# Mutating a nanobody against At4g08455

A phenylalanine stands out in a mostly helical surface patch of At4g08455, a BTB/POZ domain-containing protein from Arabidopsis thaliana and the target of this nanobody. Every structure and binding effect described here is computed rather than measured.

Target sequence: MRCISCREEYLPRNAGTCKECYVEAGETEEELKREIDDLKAKVAFLRLSSSLDHGTSSTSRSFTDVVLIASEDNAGSPPIPAHKSVLVSRSPVFKAMLENEMEESLSGTIKISDVSYDALRTFVYYLYTAEACLDEQMACDLLVMSEKYQVKHLKSYCERFLVTKLSPDNSLMTYAFAHQHNAKHVLDAALSQIVENMDKLTKREEYMELVEKDPRLIVEIYEAYLSKQVNTAAGGTSTSKTS

Starting nanobody: EVQLVESGGGLVQPGGSLRLSCAASGFTFSKYAMYWVRQAPGKGLEWVSEISSSGSYTKYPDSVKGRFTISRDNAKNTLYLQMNSLRPEDTAVYYCAAGSYRPFSPTEEYFDYRGQGTLVTVSS

The two are predicted to dock like this:
Amino acid sequence: MRCISCREEYLPRNAGTCKECYVEAGETEEELKREIDDLKAKVAFLRLSSSLDHGTSSTSRSFTDVVLIASEDNAGSPPIPAHKSVLVSRSPVFKAMLENEMEESLSGTIKISDVSYDALRTFVYYLYTAEACLDEQMACDLLVMSEKYQVKHLKSYCERFLVTKLSPDNSLMTYAFAHQHNAKHVLDAALSQIVENMDKLTKREEYMELVEKDPRLIVEIYEAYLSKQVNTAAGGTSTSKTS
Amino acid sequence: EVQLVESGGGLVQPGGSLRLSCAASGFTFSKYAMYWVRQAPGKGLEWVSEISSSGSYTKYPDSVKGRFTISRDNAKNTLYLQMNSLRPEDTAVYYCAAGSYRPFSPTEEYFDYRGQGTLVTVSS
């Protein structure tokens, strides 16, 4: 029997992988586990979550020097205290806002419209910890905020989450959202899902709604579908692909 | 960065011989099965030879069996193809490739890496 990886002859006790290739994969896995543990320790050392303290007067304040306010909450949502140094280091937009003596730099208040308090709080927490508790709605809200404030790390994080939640049922709406917000990774994944399920999706109400609302997206979907059909028919003898 | 660089191509008369070389870098050469593939003008890729990672197993299609010999030197990270009794139909660009075999798609050849190729022309 020949190993599927190295093509060496072996006695079959494992499903198509020789002992040497199997052991090498195990050694690589252990190296990666050690690297992950080291990185987790570094993150624990660098984490600032204890300095983002919302406690009472009996708890220490962490020398915050700016507040963020979700201004769509006219009922006075709580201000979110933060550090200018953290905001500036994570976001070029906050850097420009706070270093160029704009109104926000002088007043120490940043009013953010079009966002809920919960989304703003989660966004700020991410700037400190690189963590966020996501569901599909929060991932969309934070993706929009990450684009607005140019927080690339958060945008990538939200995109990966949305890709993991992708299914034929949500692929059309996810595609439209990703197109609107320039989320290329999500866009490409949603388009693949749509093209693979084209026969089923073109019969759905969501598809007809998209045809009426934004027919340019439908043209792009069909162009991708036709391109796949042409490549499949033409490329039966060629494995070469160049970028 | 993975690199596969083929050399040794050229013009040769029918019945002649050539030896192709492929210098590999950027990966652990001794762990990969290696392949020669070729592309004649206006045609698709054709598998020409396979060699296992140690060199203990080789395979050829009937079109070249007995005329071509694949070999490797794992100490020098180099793959070779000795081509004897060359025919005009052997005219092609020859590529060195590394990759995994796909047992459920025998009509699809899949390679993780492929070089830029070296031209072999067999003509009077």

The phenylalanine is target F177. Numbering runs sequentially along each chain, without an antibody scheme. Mutations are always made in the parent, the best nanobody so far.

## Trial 1: S105A, T107D, E108S

Problem: The starting nanobody has no reliable placement on the target, so its contacts are unknown. What follows from these CDR3 mutations, which remove one acid and add another?

Solution: The variant fares just as poorly in silico and is dropped. Its placement remains unresolved.

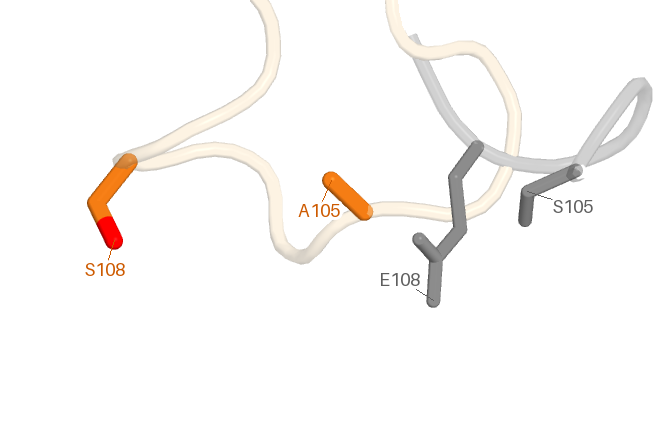
S105A and E108S, with the old binder overlaid on the new pose, old side chains gray, new ones orange, and no target residue (blue in other close-ups) in range. Here and below, any dashes link polar atoms that lie close in one sampled model; a bond that most other predictions lack is treated as absent in the text.

## Trial 2: E109S

Problem: E109, also in CDR3, has no assignable contacts. What happens when serine replaces it?

Solution: Predicted binding is far stronger, and this variant becomes the parent. The nanobody now takes up a definite position, although S109 makes no lasting contact. The benefit may be indirect, through loop shape or reduced negative charge.

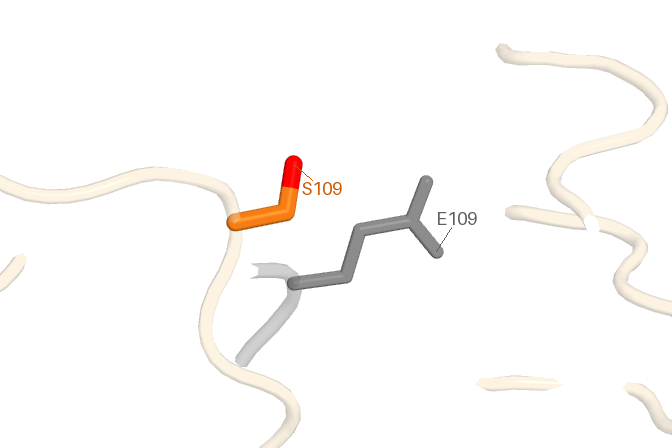
E109S, with the old binder overlaid on the new pose and no target residue nearby.

## Trial 3: T28L, S52D, Y113H

Problem: T28 in CDR1 has no stable partner, S52 in CDR2 rests against target K213, and Y113 in CDR3 grazes target D114, V144 and K148. How does replacing all three fare?

Solution: The calculation strongly disfavors it, and the parent stays. The defined placement is lost. Aspartate might seem to suit target K213, but the flanking E212 and D214 could repel it. Either other mutation could also be responsible.

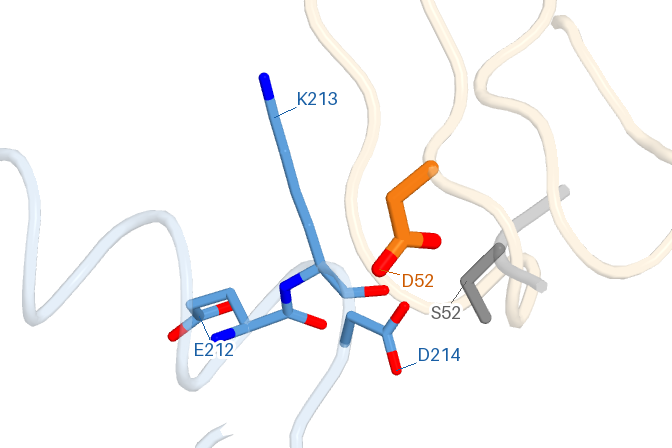
S52D beside target E212, K213 and D214.

## Trial 4: S105A, E108R, S109E

Problem: None of these CDR3 residues steadily touches the target. What does alanine at 105 do alongside a charge reversal at 108 and the return of glutamate at 109?

Solution: Predicted binding is essentially unchanged, so the parent stays. A105 brushes target Q137, and R108 approaches the similarly charged target K213. E109 is tolerated here, suggesting that the earlier difficulty lay in having two acids within positions 107 to 109.

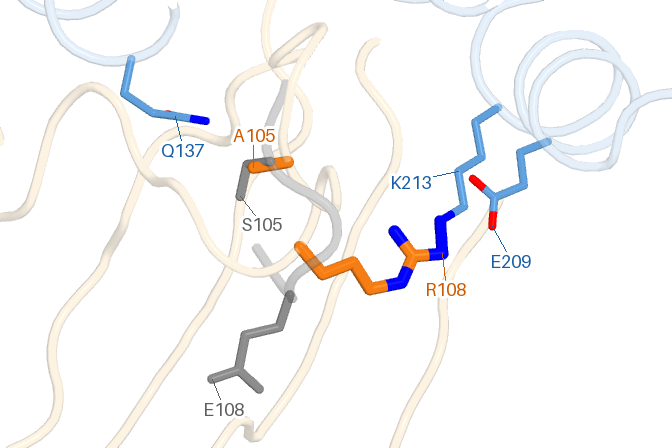
E108R and S105A with target Q137, E209 and K213.

## Trial 5: S105A, E108K, S109Q

Problem: The same residues, still without steady partners, become alanine, lysine and glutamine. How does this combination compare?

Solution: It slightly outperforms the parent in silico and replaces it. A105 grazes target Q137, K108 and Q109 make no lasting contact, and binder Y101 loses its packing against target Q180. These contacts do not explain the gain, though shedding another acid may help.

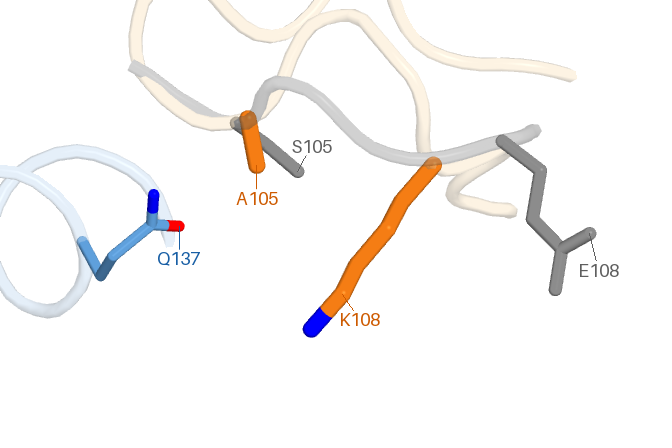
S105A and E108K with target Q137.

## Trial 6: G99S

Problem: The backbone of G99 in CDR3 hydrogen-bonds to target Q180. What does adding a small side chain do?

Solution: Predicted binding is weaker, and glycine stays. S99 only skims Q180. Binder K31, S100 and Y101 gain contacts around target Q180 and H181, but binder Y32 leaves Q180, Y101 leaves target F177, and binder D112 loses its hydrogen bond to H181. Glycine probably permits a close fit that serine disturbs.

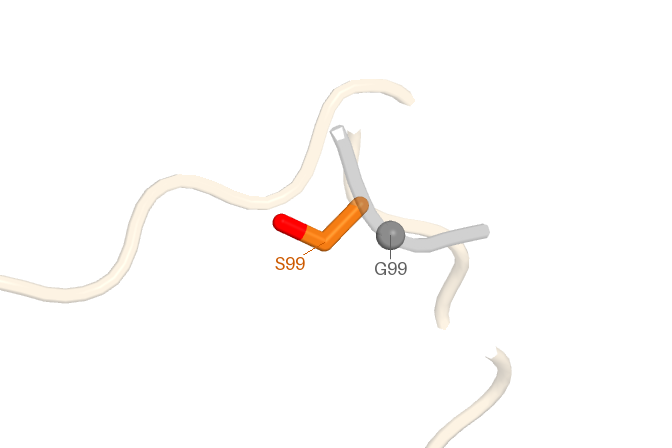
G99S, with no target residue near enough to draw.

## Trial 7: A33S, A105S

Problem: A33 in CDR1 has no steady partner, while A105 lightly touches target Q137. Does a hydroxyl on each matter?

Solution: The pair is computed to be about neutral and is not kept. Both serines behave like the alanines they replace. Binder Y101 gains packing against target Q180 and D214 without evident benefit.

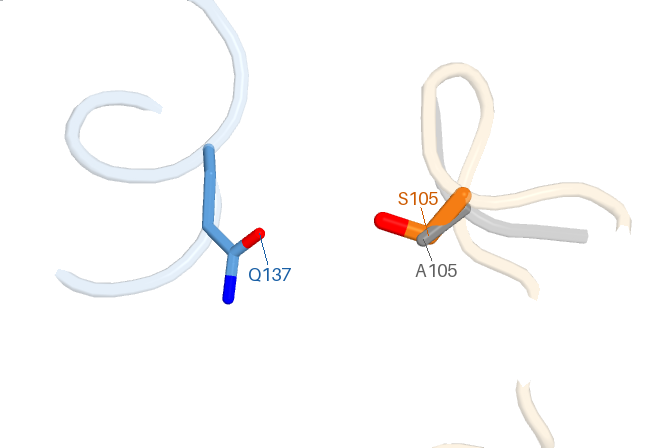
A105S near target Q137.

## Trial 8: A33N, S53Q

Problem: A33 lacks a lasting contact, and S53 in CDR2 just reaches target K213 and D214. What do larger amide side chains bring?

Solution: The variant slightly underperforms in silico and is set aside. N33 grazes target K213 and D214, while Q53 packs against D214 and hydrogen-bonds to it. Binder K31 and S100 gain hydrogen bonds to target Q180 and H181, respectively, but binder Y101 loses target F177. That loss may outweigh the new bonds, though this trial alone cannot separate the mutations.

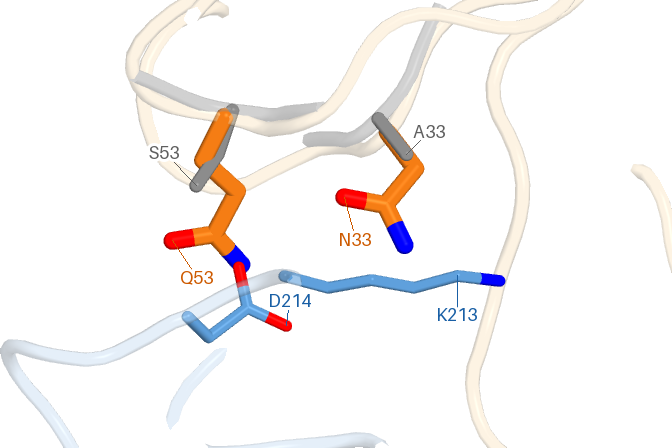
S53Q and A33N with target K213 and D214.

## Trial 9: S53Q, S54D, Q109L

Problem: S53 skims target K213 and D214, whereas S54 and Q109 have no stable partners. How does S53Q fare in this company?

Solution: The calculation favors the combination, which becomes the parent. Q53 again packs against and hydrogen-bonds to target D214, D54 grazes target P215, and L109 remains unpartnered. The binder's K31 backbone bonds to target Q180, and its Y101 gains target Q180 and D214 while keeping F177. Glutamine's longer reach plausibly helps, but three mutations arrive together.

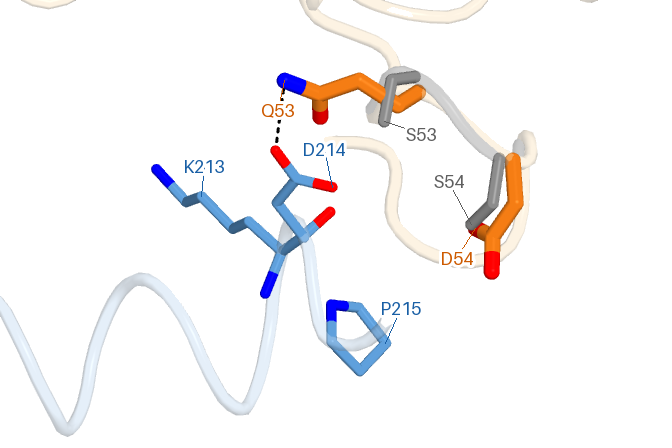
S53Q and S54D with target K213, D214 and P215.

## Trial 10: K108G, L109K

Problem: Neither K108 nor L109 holds a target contact. What if the lysine moves along one position, leaving glycine behind?

Solution: Predicted binding hardly moves, and the parent is retained. Neither new residue engages the target, consistent with a tolerant stretch of loop.

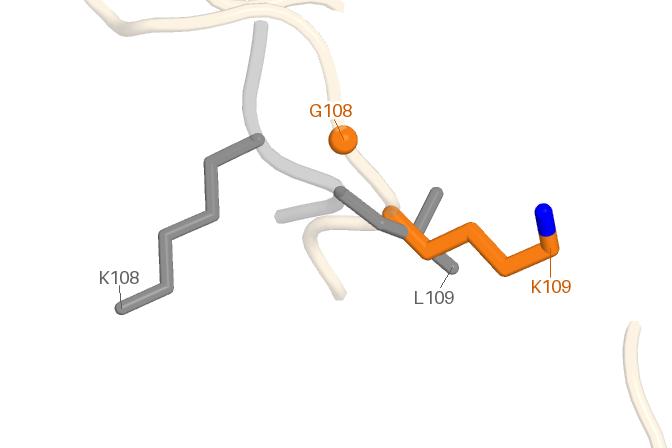
K108G and L109K, with no target residue in range.

## Trial 11: A105S, L109Q, Y110W

Problem: In this parent, A105 and L109 have no steady contacts, and Y110 brushes target Q137. What comes of two polar substitutions and a larger ring?

Solution: The calculation shows no real preference, so nothing is carried forward. S105 grazes target Q137, Q109 and W110 lack stable partners, and binder Y32 gains packing against target H181. The larger ring apparently finds nothing to grip.

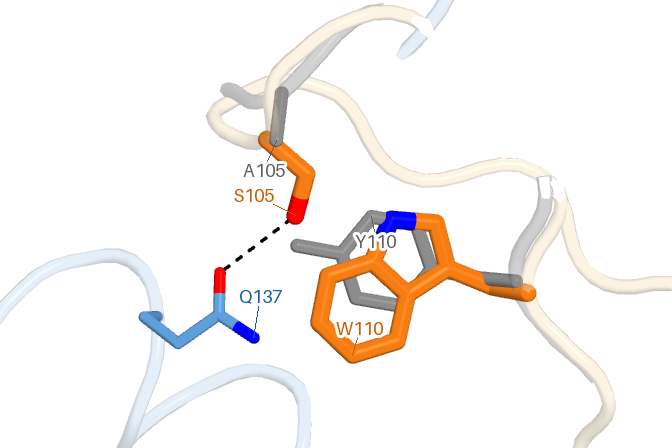
Y110W and A105S with target Q137.

## Trial 12: A105P, P106G, L109Q

Problem: A105, P106 and L109 all lack lasting target contacts. What happens when the proline shifts back one place, glycine follows it, and 109 becomes glutamine?

Solution: The change is computed to be unfavorable and is discarded. The new residues also lack partners. Binder T107 and K108 now engage target Q137, but binder R102 loses its packing against target C140 and F177, and binder P103 loses target M173. Since Q109 is tolerated elsewhere, the likely cause is a CDR3 backbone reshaped by the proline and glycine.

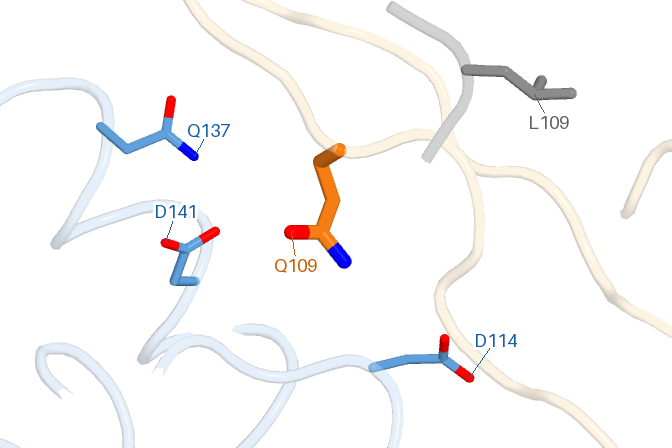
L109Q with target D114, Q137 and D141, the old binder overlaid on the new pose.

## Trial 13: D54S, L109Q

Problem: D54 lightly touches target P215, and L109 has no steady partner. What does undoing these two mutations from trial 9 reveal?

Solution: Predicted binding stays about level, and the parent stands. Neither S54 nor Q109 makes a lasting contact. Only S53Q distinguishes this variant from the trial 5 design, so it appears to carry the gain in trial 9. By the same comparison, A33N is the likely liability in trial 8.

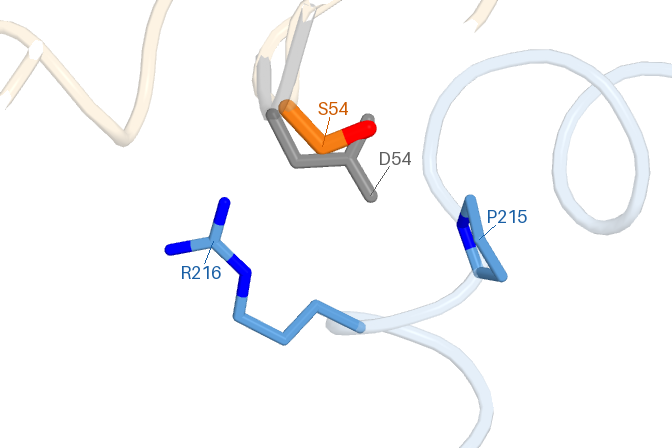
D54S near target P215 and R216.

## Trial 14: R102N

Problem: R102 in CDR3 lies against target C140 and F177 and forms a salt bridge with target D141. How does asparagine compare?

Solution: It underperforms in silico, so arginine stays. N102 trades those contacts for a hydrogen bond to target Q137, and binder P103 loses target M173. New contacts from binder Y32, Y110 and Y113 to target H181, D141 and K148, respectively, do not compensate. The site probably rewards both arginine's length and its charge.

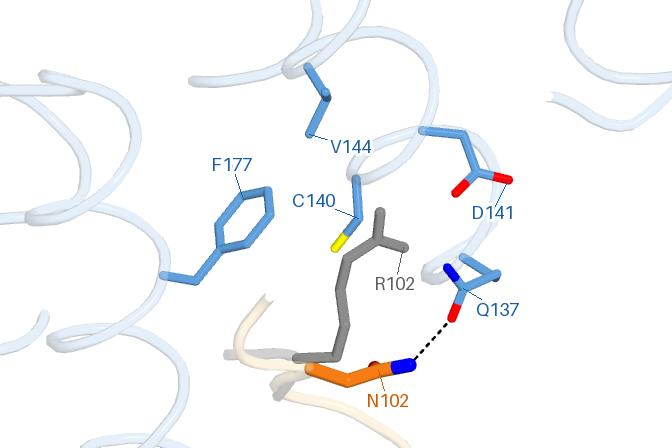
R102N with target Q137, C140, D141, V144 and F177.

## What the target wants from a binder

The best design comes from trial 9 and carries S53Q, S54D, S105A, E108K and E109L. Its predicted binding is far stronger than the starting nanobody's, with moderate confidence in the modelled interface.

Final nanobody: EVQLVESGGGLVQPGGSLRLSCAASGFTFSKYAMYWVRQAPGKGLEWVSEISQDGSYTKYPDSVKGRFTISRDNAKNTLYLQMNSLRPEDTAVYYCAAGSYRPFAPTKLYFDYRGQGTLVTVSS

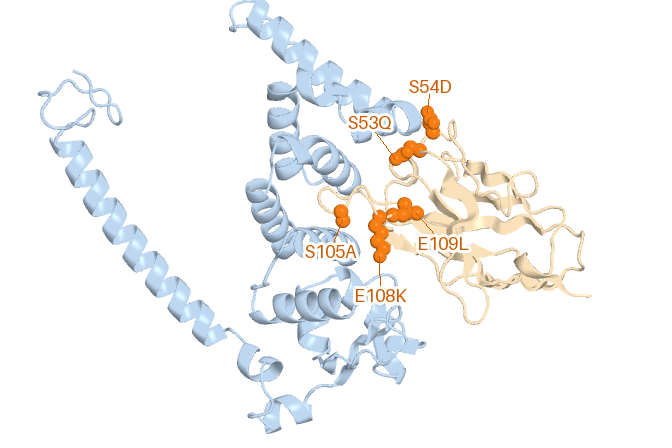
The final complex, with the target pale blue, the binder pale orange, and side chains that differ from the start as orange spheres.

In the model, CDR3 carries the core of the interface. Binder Y101, R102 and P103 surround target F177, binder F104 lies against target E136, C140, L162 and K165, and binder D112 hydrogen-bonds to target H181. In CDR1, K31 and Y32 engage target Q180, while E50, S52 and Y57 of CDR2 meet target K213. Most of these binder residues are never mutated, so their importance is inferred from contacts.

The predictions favor glycine at binder position 99, a long, positive side chain at 102 to meet target D141, and glutamine at 53 to reach target D214. Binder positions 54, 108 and 109 accept some variety. The predictions argue against asparagine at 33, the A105P and P106G pair, and the combination of T28L, S52D and Y113H. More tentatively, they favor keeping acids from clustering at positions 107 to 109.